Engineer: The surface to cover on this Bacillota nuclease is a hydrophobic patch where a helix meets strands, bordered by charged side chains and loops. The binder is an antibody Fv.

The target is: MIENDVEKYLVERIAKIGGLAWKLTSPGISGVPDRIVIYHGKLYFIEVKRPGSKMRKLQEYRRKELGRQGFEVICLDSKKRVDIFIDEMKRGDGK

The starting design is: VH: EVQLVESGGGLIQPGGSLRLSCVVSGFTINIYSISWIRQAPGKGLEWVSVITSEGKTKYADSVKGRFTISRDSSQNTLYLQMNSLRAEDTAVYYCARRKFSLDAWGQGTLVTVSS VL: DIQMTQSPSPLSASVGDRVTITCQASQDINLYLNWYQQKPGKAPKLLIHDVSYLRAGVPSRFSGSGSGTDFTFTISSLQPEDIATYYCQQKYKDPVTFGGGTKVEIK

The predicted pose of the binder on its target:
């Protein structure tokens, strides 16, 4: 499964539950997470990876920066992990 | 900066009541599920109760009917009303935020139930 | 309820040793497993979520693996500041449950 397929699956699944999965870019700053997911007043930073691939050095640096600000970066490398993320997002908020 | 601060613990006799508070800052209390977790002296961690972002409540069997979790969004505060306290309720009580995982914890407040 | 069984407990090791803690779930919990560190007198701290994902700021000597019912937590080279009790926790079903903990001590 390639990275694009996982990202497309994420976007489709988030749309089905009425959430937003916007592409994240920051001009002049490399390695930011691929997407932000917004659902019921909560925001999540998402990094999509090819199955089994590791986070690149710059992406890891950005993940640590966001962590110091109180945000975790959710790393998704398969459709199975997308499904788990969505399940946790829905039930962790009261379902 | 995310912070959770518990208070209201103390020494109480069996059958007594206490109300614990957990004041949160750095996030709005009703956005995430928030749990009470307890730890008896020298023992492991035990989940006690949760209030979900939608306001639904759940309890461990050991405390059902005796403990009530609630929140006040205007004061950004979580509560645990503990009634009919027993010696086995003696523990440090933590409040913890669930953001997929229990990612932020308070320092805990000690409840001692003893004659 | 899903029972979580940790071993060994306690564990003694020397600085620089590879430390391995195992956690077994009473039923299949997929990847819904976390690891926490608790130092004496302190609240637990989430180190690893969803089996293998380290929180930002957690040293790379910590790692996790497994799926289903069998999970492993590893410290590749034990440091003095790693003296703590480590807990696994399933988040597959309510009530969330913790392992009994593994106290890691220096020989």
């Amino acid at each position: 499964m390639i990275e694009n397929d996982v990202e497309k699956y994420l976007v489709e699944r988030i749309a089905k539950i009425g959430g937003l999965a916007w592409k994240l870019t920051s001009p002049g700053i490399s390695g930011v997470p691929d997407r932000i997911v917004i659902y019921h007043g909560k925001l999540y930073f998402i990094e999509v990876k090819r199955p089994g691939s590791k986070m690149r050095k710059l992406q890891e640096y950005r993940r640590k920066e966001l962590g110091r600000q109180g945000f975790e970066v959710i790393c998704l490398d398969s459709k199975k992990r997308v499904d788990i993320f969505i399940d946790e997002m829905k039930r962790g908020d009261g379902k | 900066e995310v912070q959770l601060v518990e208070s209201g613990g103390g020494l109480i006799q069996p059958g007594g009541s206490l109300r614990l508070s957990c004041v949160v800052s750095g996030f709005t209390i009703n956005i995430y599920s928030i749990s009470w977790i307890r730890q008896a002296p020298g023992k492991g961690l035990e989940w006690v109760s949760v209030i979900t972002s939608e306001g639904k409540t759940k309890y461990a069997d050991s405390v059902k009917g005796r403990f009530t979790i609630s929140r006040d969004s205007s004061q950004n505060t979580l509560y645990l009303q503990m009634n009919s306290l027993r010696a086995e309720d003696t523990a440090v009580y933590y409040c913890a935020r669930r953001k997929f995982s229990l990612d932020a914890w308070g320092q805990g407040t000690l409840v001692t139930v003893s004659s | 309820d899903i029972q979580m069984t940790q071993s060994p407990s306690p564990l003694s090791a020397s600085v620089g040793d590879r430390v391995t803690i195992t956690c077994q779930a009473s039923q299949d919990i997929n990847l819904y497993l976390n690891w926490y560190q608790q130092k004496p007198g302190k609240a637990p701290k989430l180190l690893i979520h969803d089996v293998s994902y380290l929180r930002a700021g957690v040293p790379s000597r910590f790692s996790g693996s497994g799926s289903g019912t069998d999970f492993t937590f590893t410290i590749s080279s034990l440091q003095p500041e790693d003296i703590a009790t480590y807990y696994c926790q399933q988040k597959y079903k309510d009530p969330v449950t913790f392992g009994g903990g593994t106290k890691v001590e220096i020989k």

Analyst: The structures and binding effects here are all computed, not measured. Numbering runs sequentially along each chain. Each variant is compared with the template, the best design so far.

Engineer: Should light Y32H be avoided?

Analyst: Yes, predicted binding drops. In CDR-L1, Tyr32 rests against target Ile84 and Glu88 and hydrogen-bonds to Asp87. Histidine may bridge that helix less well, but it yields no reliable pose.

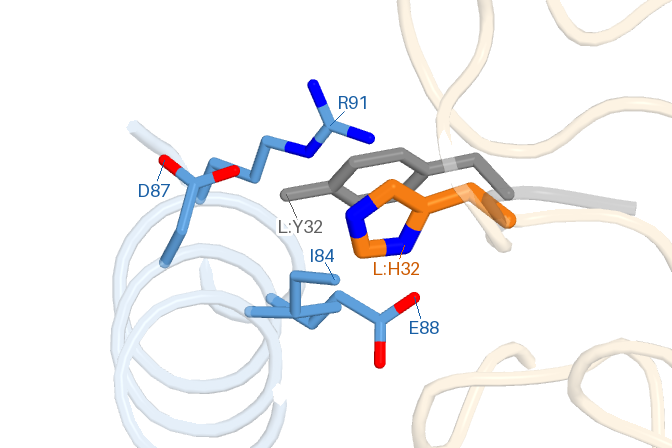
Light Y32H overlaid on the template's pose, with the old side chain gray, the new one orange, and target Ile84, Asp87, Glu88 and Arg91 blue. Each close-up shows one of several predicted models, with close polar atoms joined by dashes; the text counts only contacts that most of the models share.

Engineer: Give a verdict on light L31Y: tighter, looser or the same?

Analyst: Looser, by prediction. Light Leu31 sits against target Arg81 and Ile84. A bulky ring may fit poorly there, though its placement is uncertain.

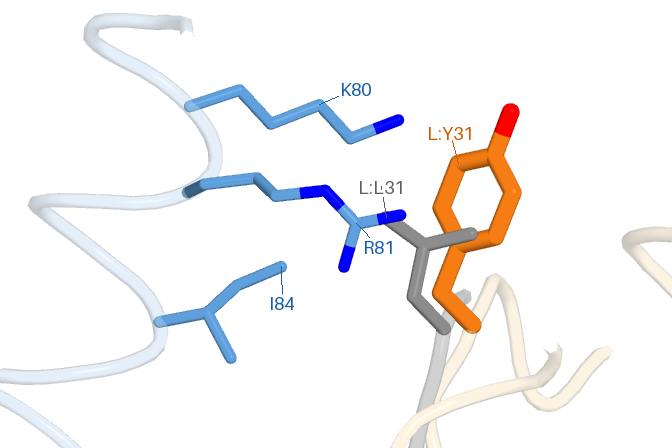
Light L31Y overlaid on the template's pose, near target Lys80, Arg81 and Ile84.

Engineer: Does heavy S33D with light Y32V leave binding intact?

Analyst: No, it impairs modelled binding. Valine cannot make the tyrosine's hydrogen bond to target Asp87, but with two changes and no dependable structure, the cause stays open.

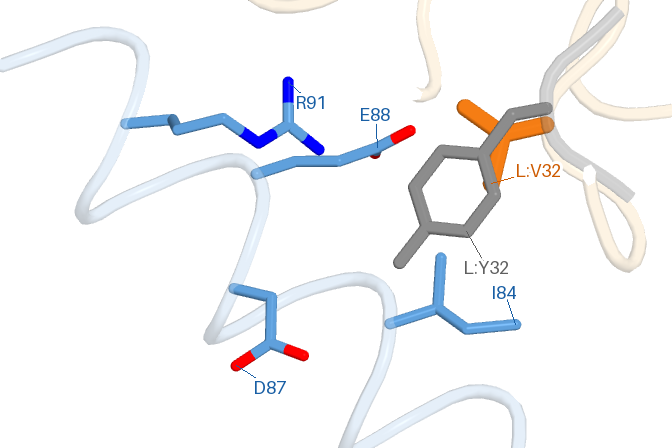
Light Y32V beside target Ile84, Asp87 and Glu88.

Engineer: Should heavy S33D alone be avoided?

Analyst: Yes, computed binding falls. Ser33 in CDR-H1 only grazes target Asp93 and Gly94. The new pose is unresolved, but repulsion between the two aspartates is plausible.

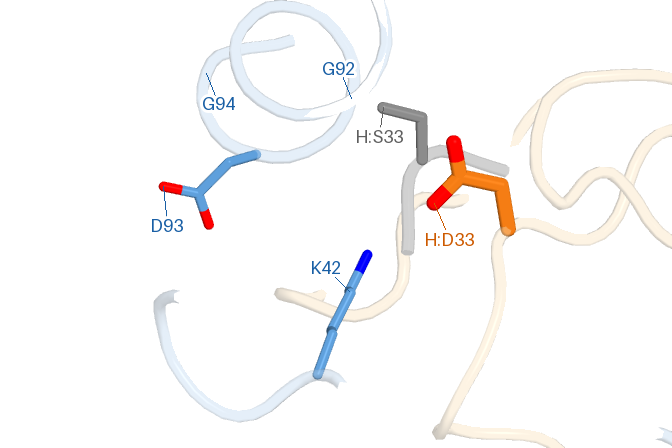
Heavy S33D near target Gly92, Asp93 and Gly94.

Engineer: What is the verdict on heavy S53R with light K91L?

Analyst: Far looser, as predicted. Leucine in CDR-L3 cannot keep Lys91's salt bridge to target Glu88, while arginine in CDR-H2 may bring positive charge near target Lys42. Either could hurt, and no trustworthy pose emerges.

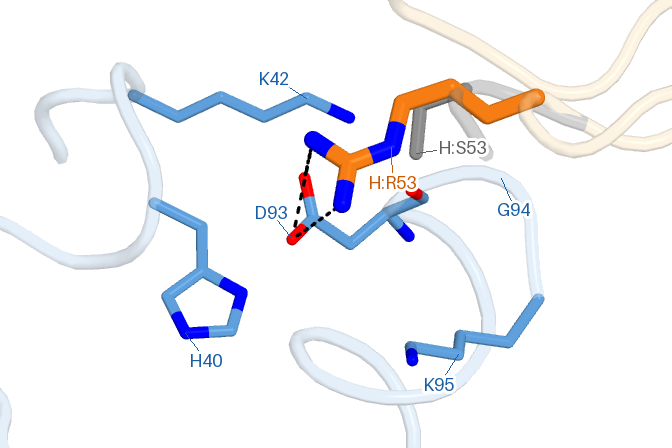
Heavy S53R near target Lys42, Asp93 and Gly94.

Engineer: Does binding survive heavy F100S?

Analyst: It is predicted to weaken. Phe100 in CDR-H3 nestles among target Tyr44, Ile74, Phe85, Glu88 and Met89. A small polar serine probably leaves this largely hydrophobic pocket unfilled, though the geometry is uncertain.

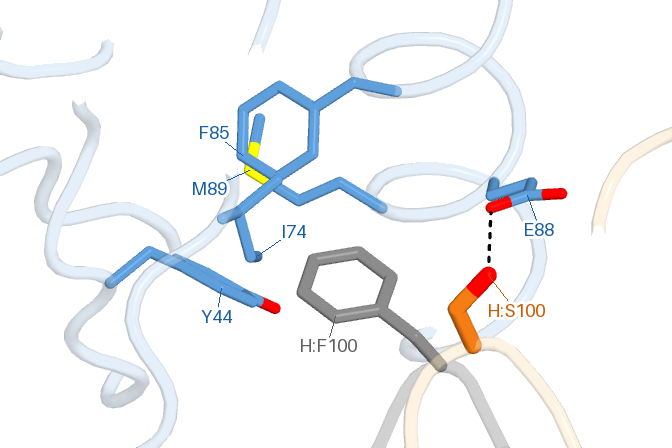
Heavy F100S among target Tyr44, Ile74, Phe85 and Met89.

Engineer: Should heavy I31E with light L31R be avoided?

Analyst: Yes, expected binding drops. Heavy Ile31 lies against target Lys42, and light Leu31 against target Arg81 and Ile84. Both nonpolar side chains become charged, and arginine may repel Arg81, but the new contacts are unknown.

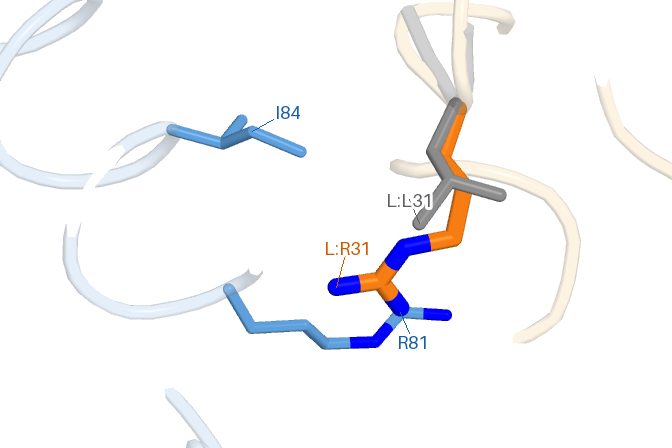
Light L31R overlaid on the template's pose, beside target Arg81 and Ile84.

Engineer: Is light L31M with light Y53G tighter, looser or the same?

Analyst: Looser in the model, with no settled pose. Tyr53 in CDR-L2 covers target Cys75 and Arg81, hydrogen-bonding to the latter. Glycine removes that side chain, although the methionine may also contribute.

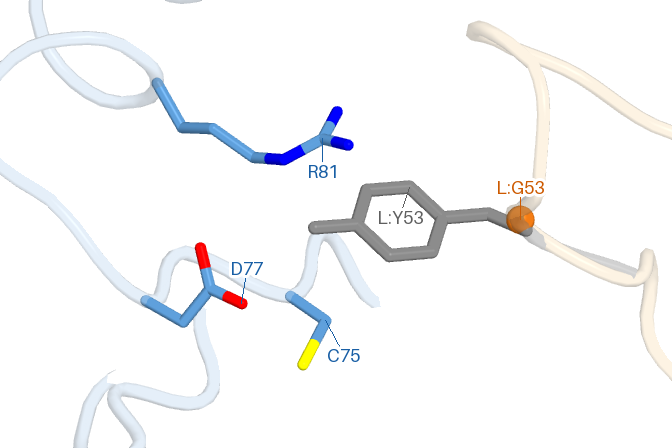
Light Y53G overlaid on the template's pose, near target Cys75, Asp77 and Arg81.

Engineer: Does heavy R98D with light Y53W preserve binding?

Analyst: No, predicted binding suffers. Heavy Arg98 lies near target Arg91, so reversing its charge might ease repulsion, while tryptophan is larger than light Tyr53 and lacks its hydroxyl. The pose is unreliable, and the two effects cannot be separated.

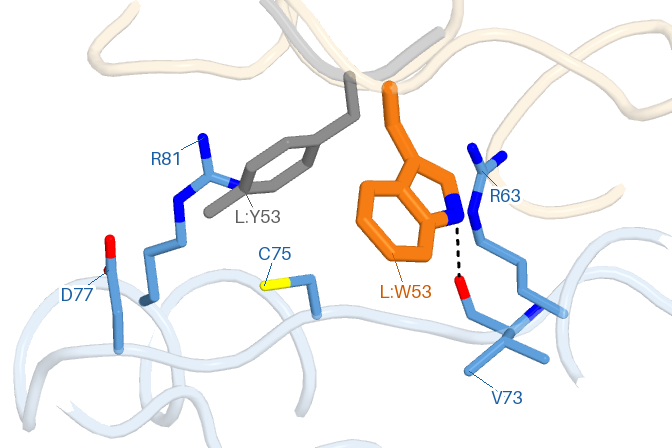
Light Y53W near target Cys75, Asp77 and Arg81.

Engineer: Should light Y32W with light Y92E be avoided?

Analyst: Yes, computed binding declines. Tryptophan may crowd the target helix. Light Tyr92 makes a backbone hydrogen bond to target Arg91, and without a credible pose, glutamate's effect on it is unclear.

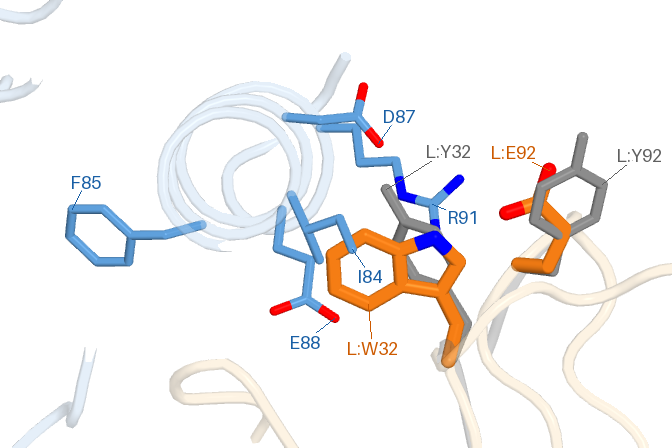
Light Y32W and Y92E overlaid on the template's pose, near target Ile84, Asp87, Glu88 and Arg91.

Engineer: What is the verdict on light R55H?

Analyst: About the same, by prediction. This CDR-L2 position trades a glancing contact with target Arg63 for one with Glu72, so little seems to depend on it here.

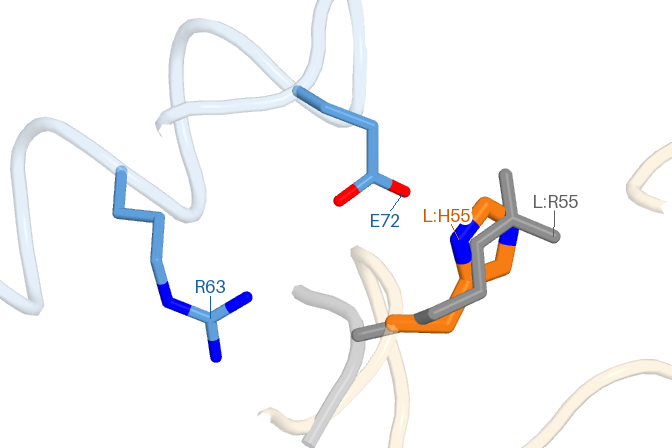
Light R55H near target Arg63 and Glu72.

Engineer: Does light Y32Q with light R55K leave binding intact?

Analyst: Yes, modelled binding is essentially untouched. Glutamine keeps the contact with target Ile84, loses Asp87 and Glu88, and hydrogen-bonds to Arg91, which may compensate, although light Lys91 loses its backbone bond to that arginine. Light Lys55 just brushes target Glu72. The starting design remains the template.

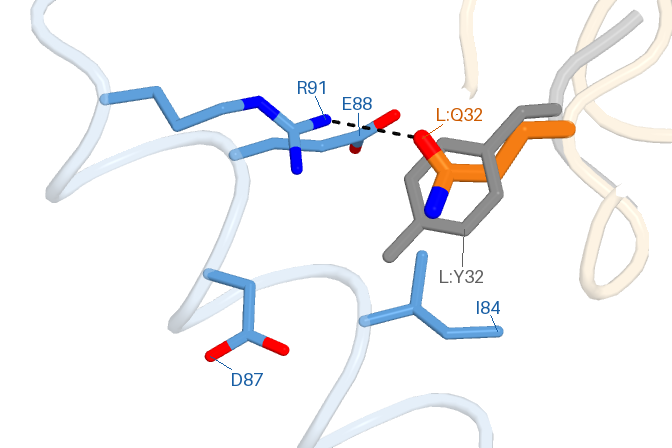
Light Y32Q beside target Ile84, Asp87, Glu88 and Arg91.

Engineer: Should light S52N be avoided?

Analyst: No, it boosts predicted binding. Ser52 in CDR-L2 hardly reaches target Arg81, whereas the longer asparagine hydrogen-bonds to it, probably explaining the gain. The change joins the template.

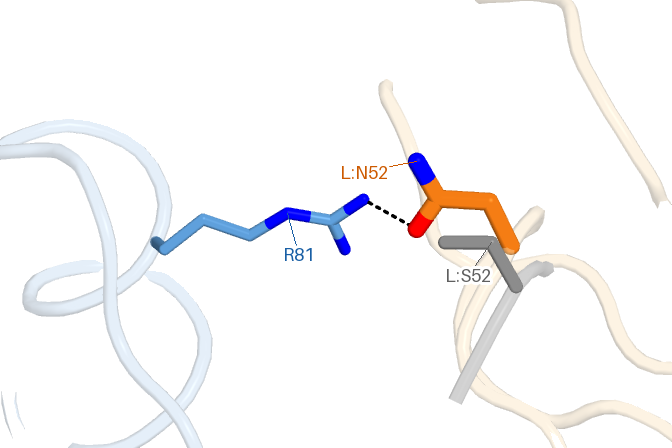
Light S52N beside target Arg81.

Engineer: Give a verdict on heavy F100L: tighter, looser or the same?

Analyst: Tighter, as computed, and it is kept. Leucine contacts the same five pocket residues as phenylalanine. Elsewhere, heavy Ser53 gains hydrogen bonds to the backbone of target Gly92, and light Tyr32 settles against target Asp87. A smaller hydrophobic side chain may let the antibody seat better.

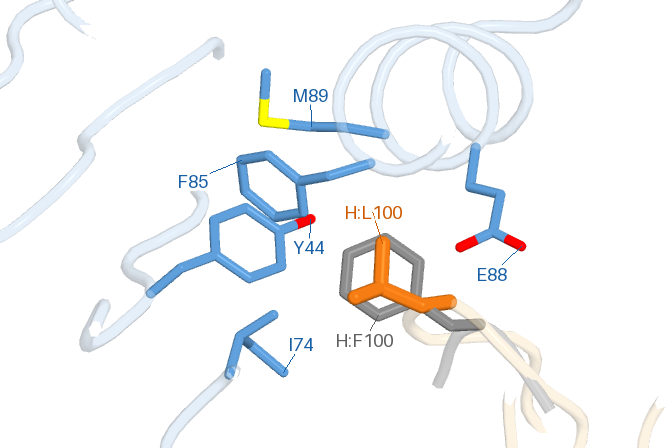
Heavy F100L among target Tyr44, Ile74, Phe85, Glu88 and Met89.

Engineer: Does heavy S53D with light N30D leave binding intact?

Analyst: Yes, and predicted binding improves. Heavy Asp53 exchanges the serine's hydrogen bonds to target Gly92 and Asp93 for a salt bridge with Lys42. Light Asp30 turns a hydrogen bond to target Lys80 into a salt bridge. Heavy Glu54 also loses its like-charge contact with target Asp93. Better charge matching probably helps, though neither change is isolated. Both enter the template.

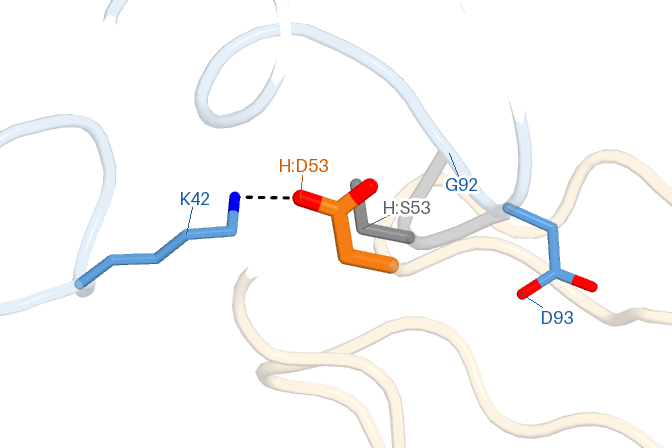
Heavy S53D near target Lys42, Gly92 and Asp93.

Engineer: Should light Y32N be avoided?

Analyst: Yes, expected binding drops sharply. Asparagine only skims target Ile84 and loses Asp87 and Glu88, while light Lys91 loses its salt bridge to Glu88. New heavy-chain contacts with target Lys42 and Gly92 do not make up for it. Being shorter than glutamine, asparagine may lack the necessary reach.

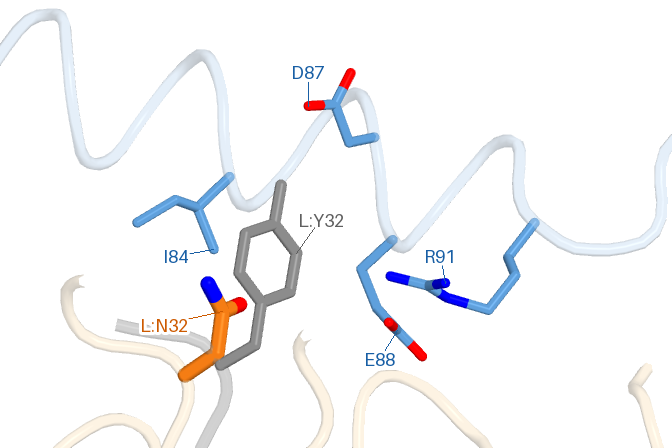
Light Y32N near target Ile84, Asp87 and Glu88.

Engineer: Is light Y53V tighter, looser or the same?

Analyst: Looser, the model predicts. In this template, the tyrosine lies against target Cys75 and Arg81 and hydrogen-bonds to Asp77 and Arg81. Valine, short and without a hydroxyl, keeps only a faint contact with Arg81. Light Ala56 also loses its backbone bond to target Glu72.

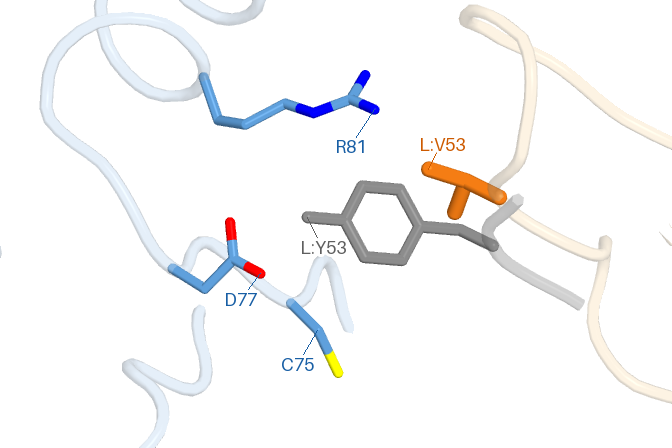
Light Y53V near target Cys75, Asp77 and Arg81.

Engineer: Does light K93S preserve binding?

Analyst: Yes, predicted binding is about the same. This CDR-L3 position is peripheral, grazing target Arg91 before and Lys95 after. Heavy Lys99 gains contact with target Tyr44, and light Tyr32 with target Arg91, without clear benefit, so the template stays.

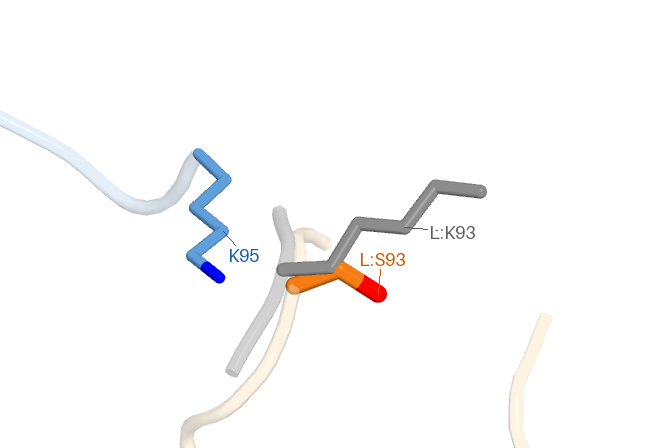
Light K93S near target Lys95.

Engineer: Which design is best overall?

Analyst: The one carrying light S52N and N30D with heavy F100L and S53D. Its predicted binding is far better than the start's, with moderate confidence in the interface.

Its sequence is: VH: EVQLVESGGGLIQPGGSLRLSCVVSGFTINIYSISWIRQAPGKGLEWVSVITDEGKTKYADSVKGRFTISRDSSQNTLYLQMNSLRAEDTAVYYCARRKLSLDAWGQGTLVTVSS VL: DIQMTQSPSPLSASVGDRVTITCQASQDIDLYLNWYQQKPGKAPKLLIHDVNYLRAGVPSRFSGSGSGTDFTFTISSLQPEDIATYYCQQKYKDPVTFGGGTKVEIK

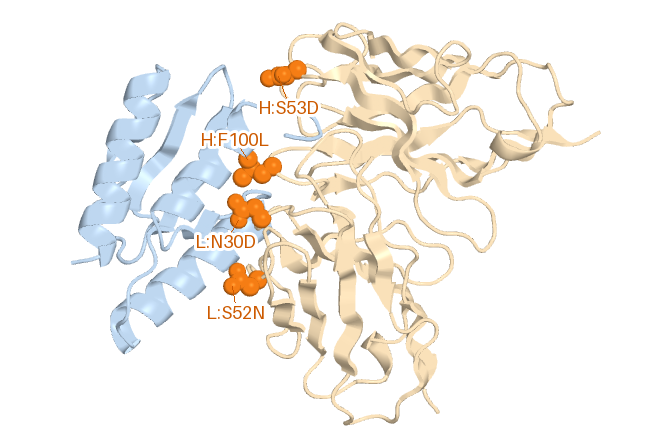
The final complex, with the target pale blue, the binder pale orange and side chains that differ from the start as orange spheres.

Engineer: What does this target want from a binder?

Analyst: The predictions favor a hydrophobic side chain at heavy position 100 for the pocket around target Tyr44 and Phe85, with leucine ahead of phenylalanine. They favor light Leu31 and Tyr32 along the target helix, although glutamine at 32 is tolerated alongside light R55K. Light Asn52 and Tyr53 supply hydrogen bonds around target Arg81.

At the rim, they favor opposite charges: heavy Asp53 and light Asp30, judged as a pair, facing target Lys42 and Lys80, and light Lys91 facing target Glu88. They argue against serine at heavy 100, aspartate at heavy 33, tyrosine at light 31, histidine or asparagine at light 32, and valine at light 53.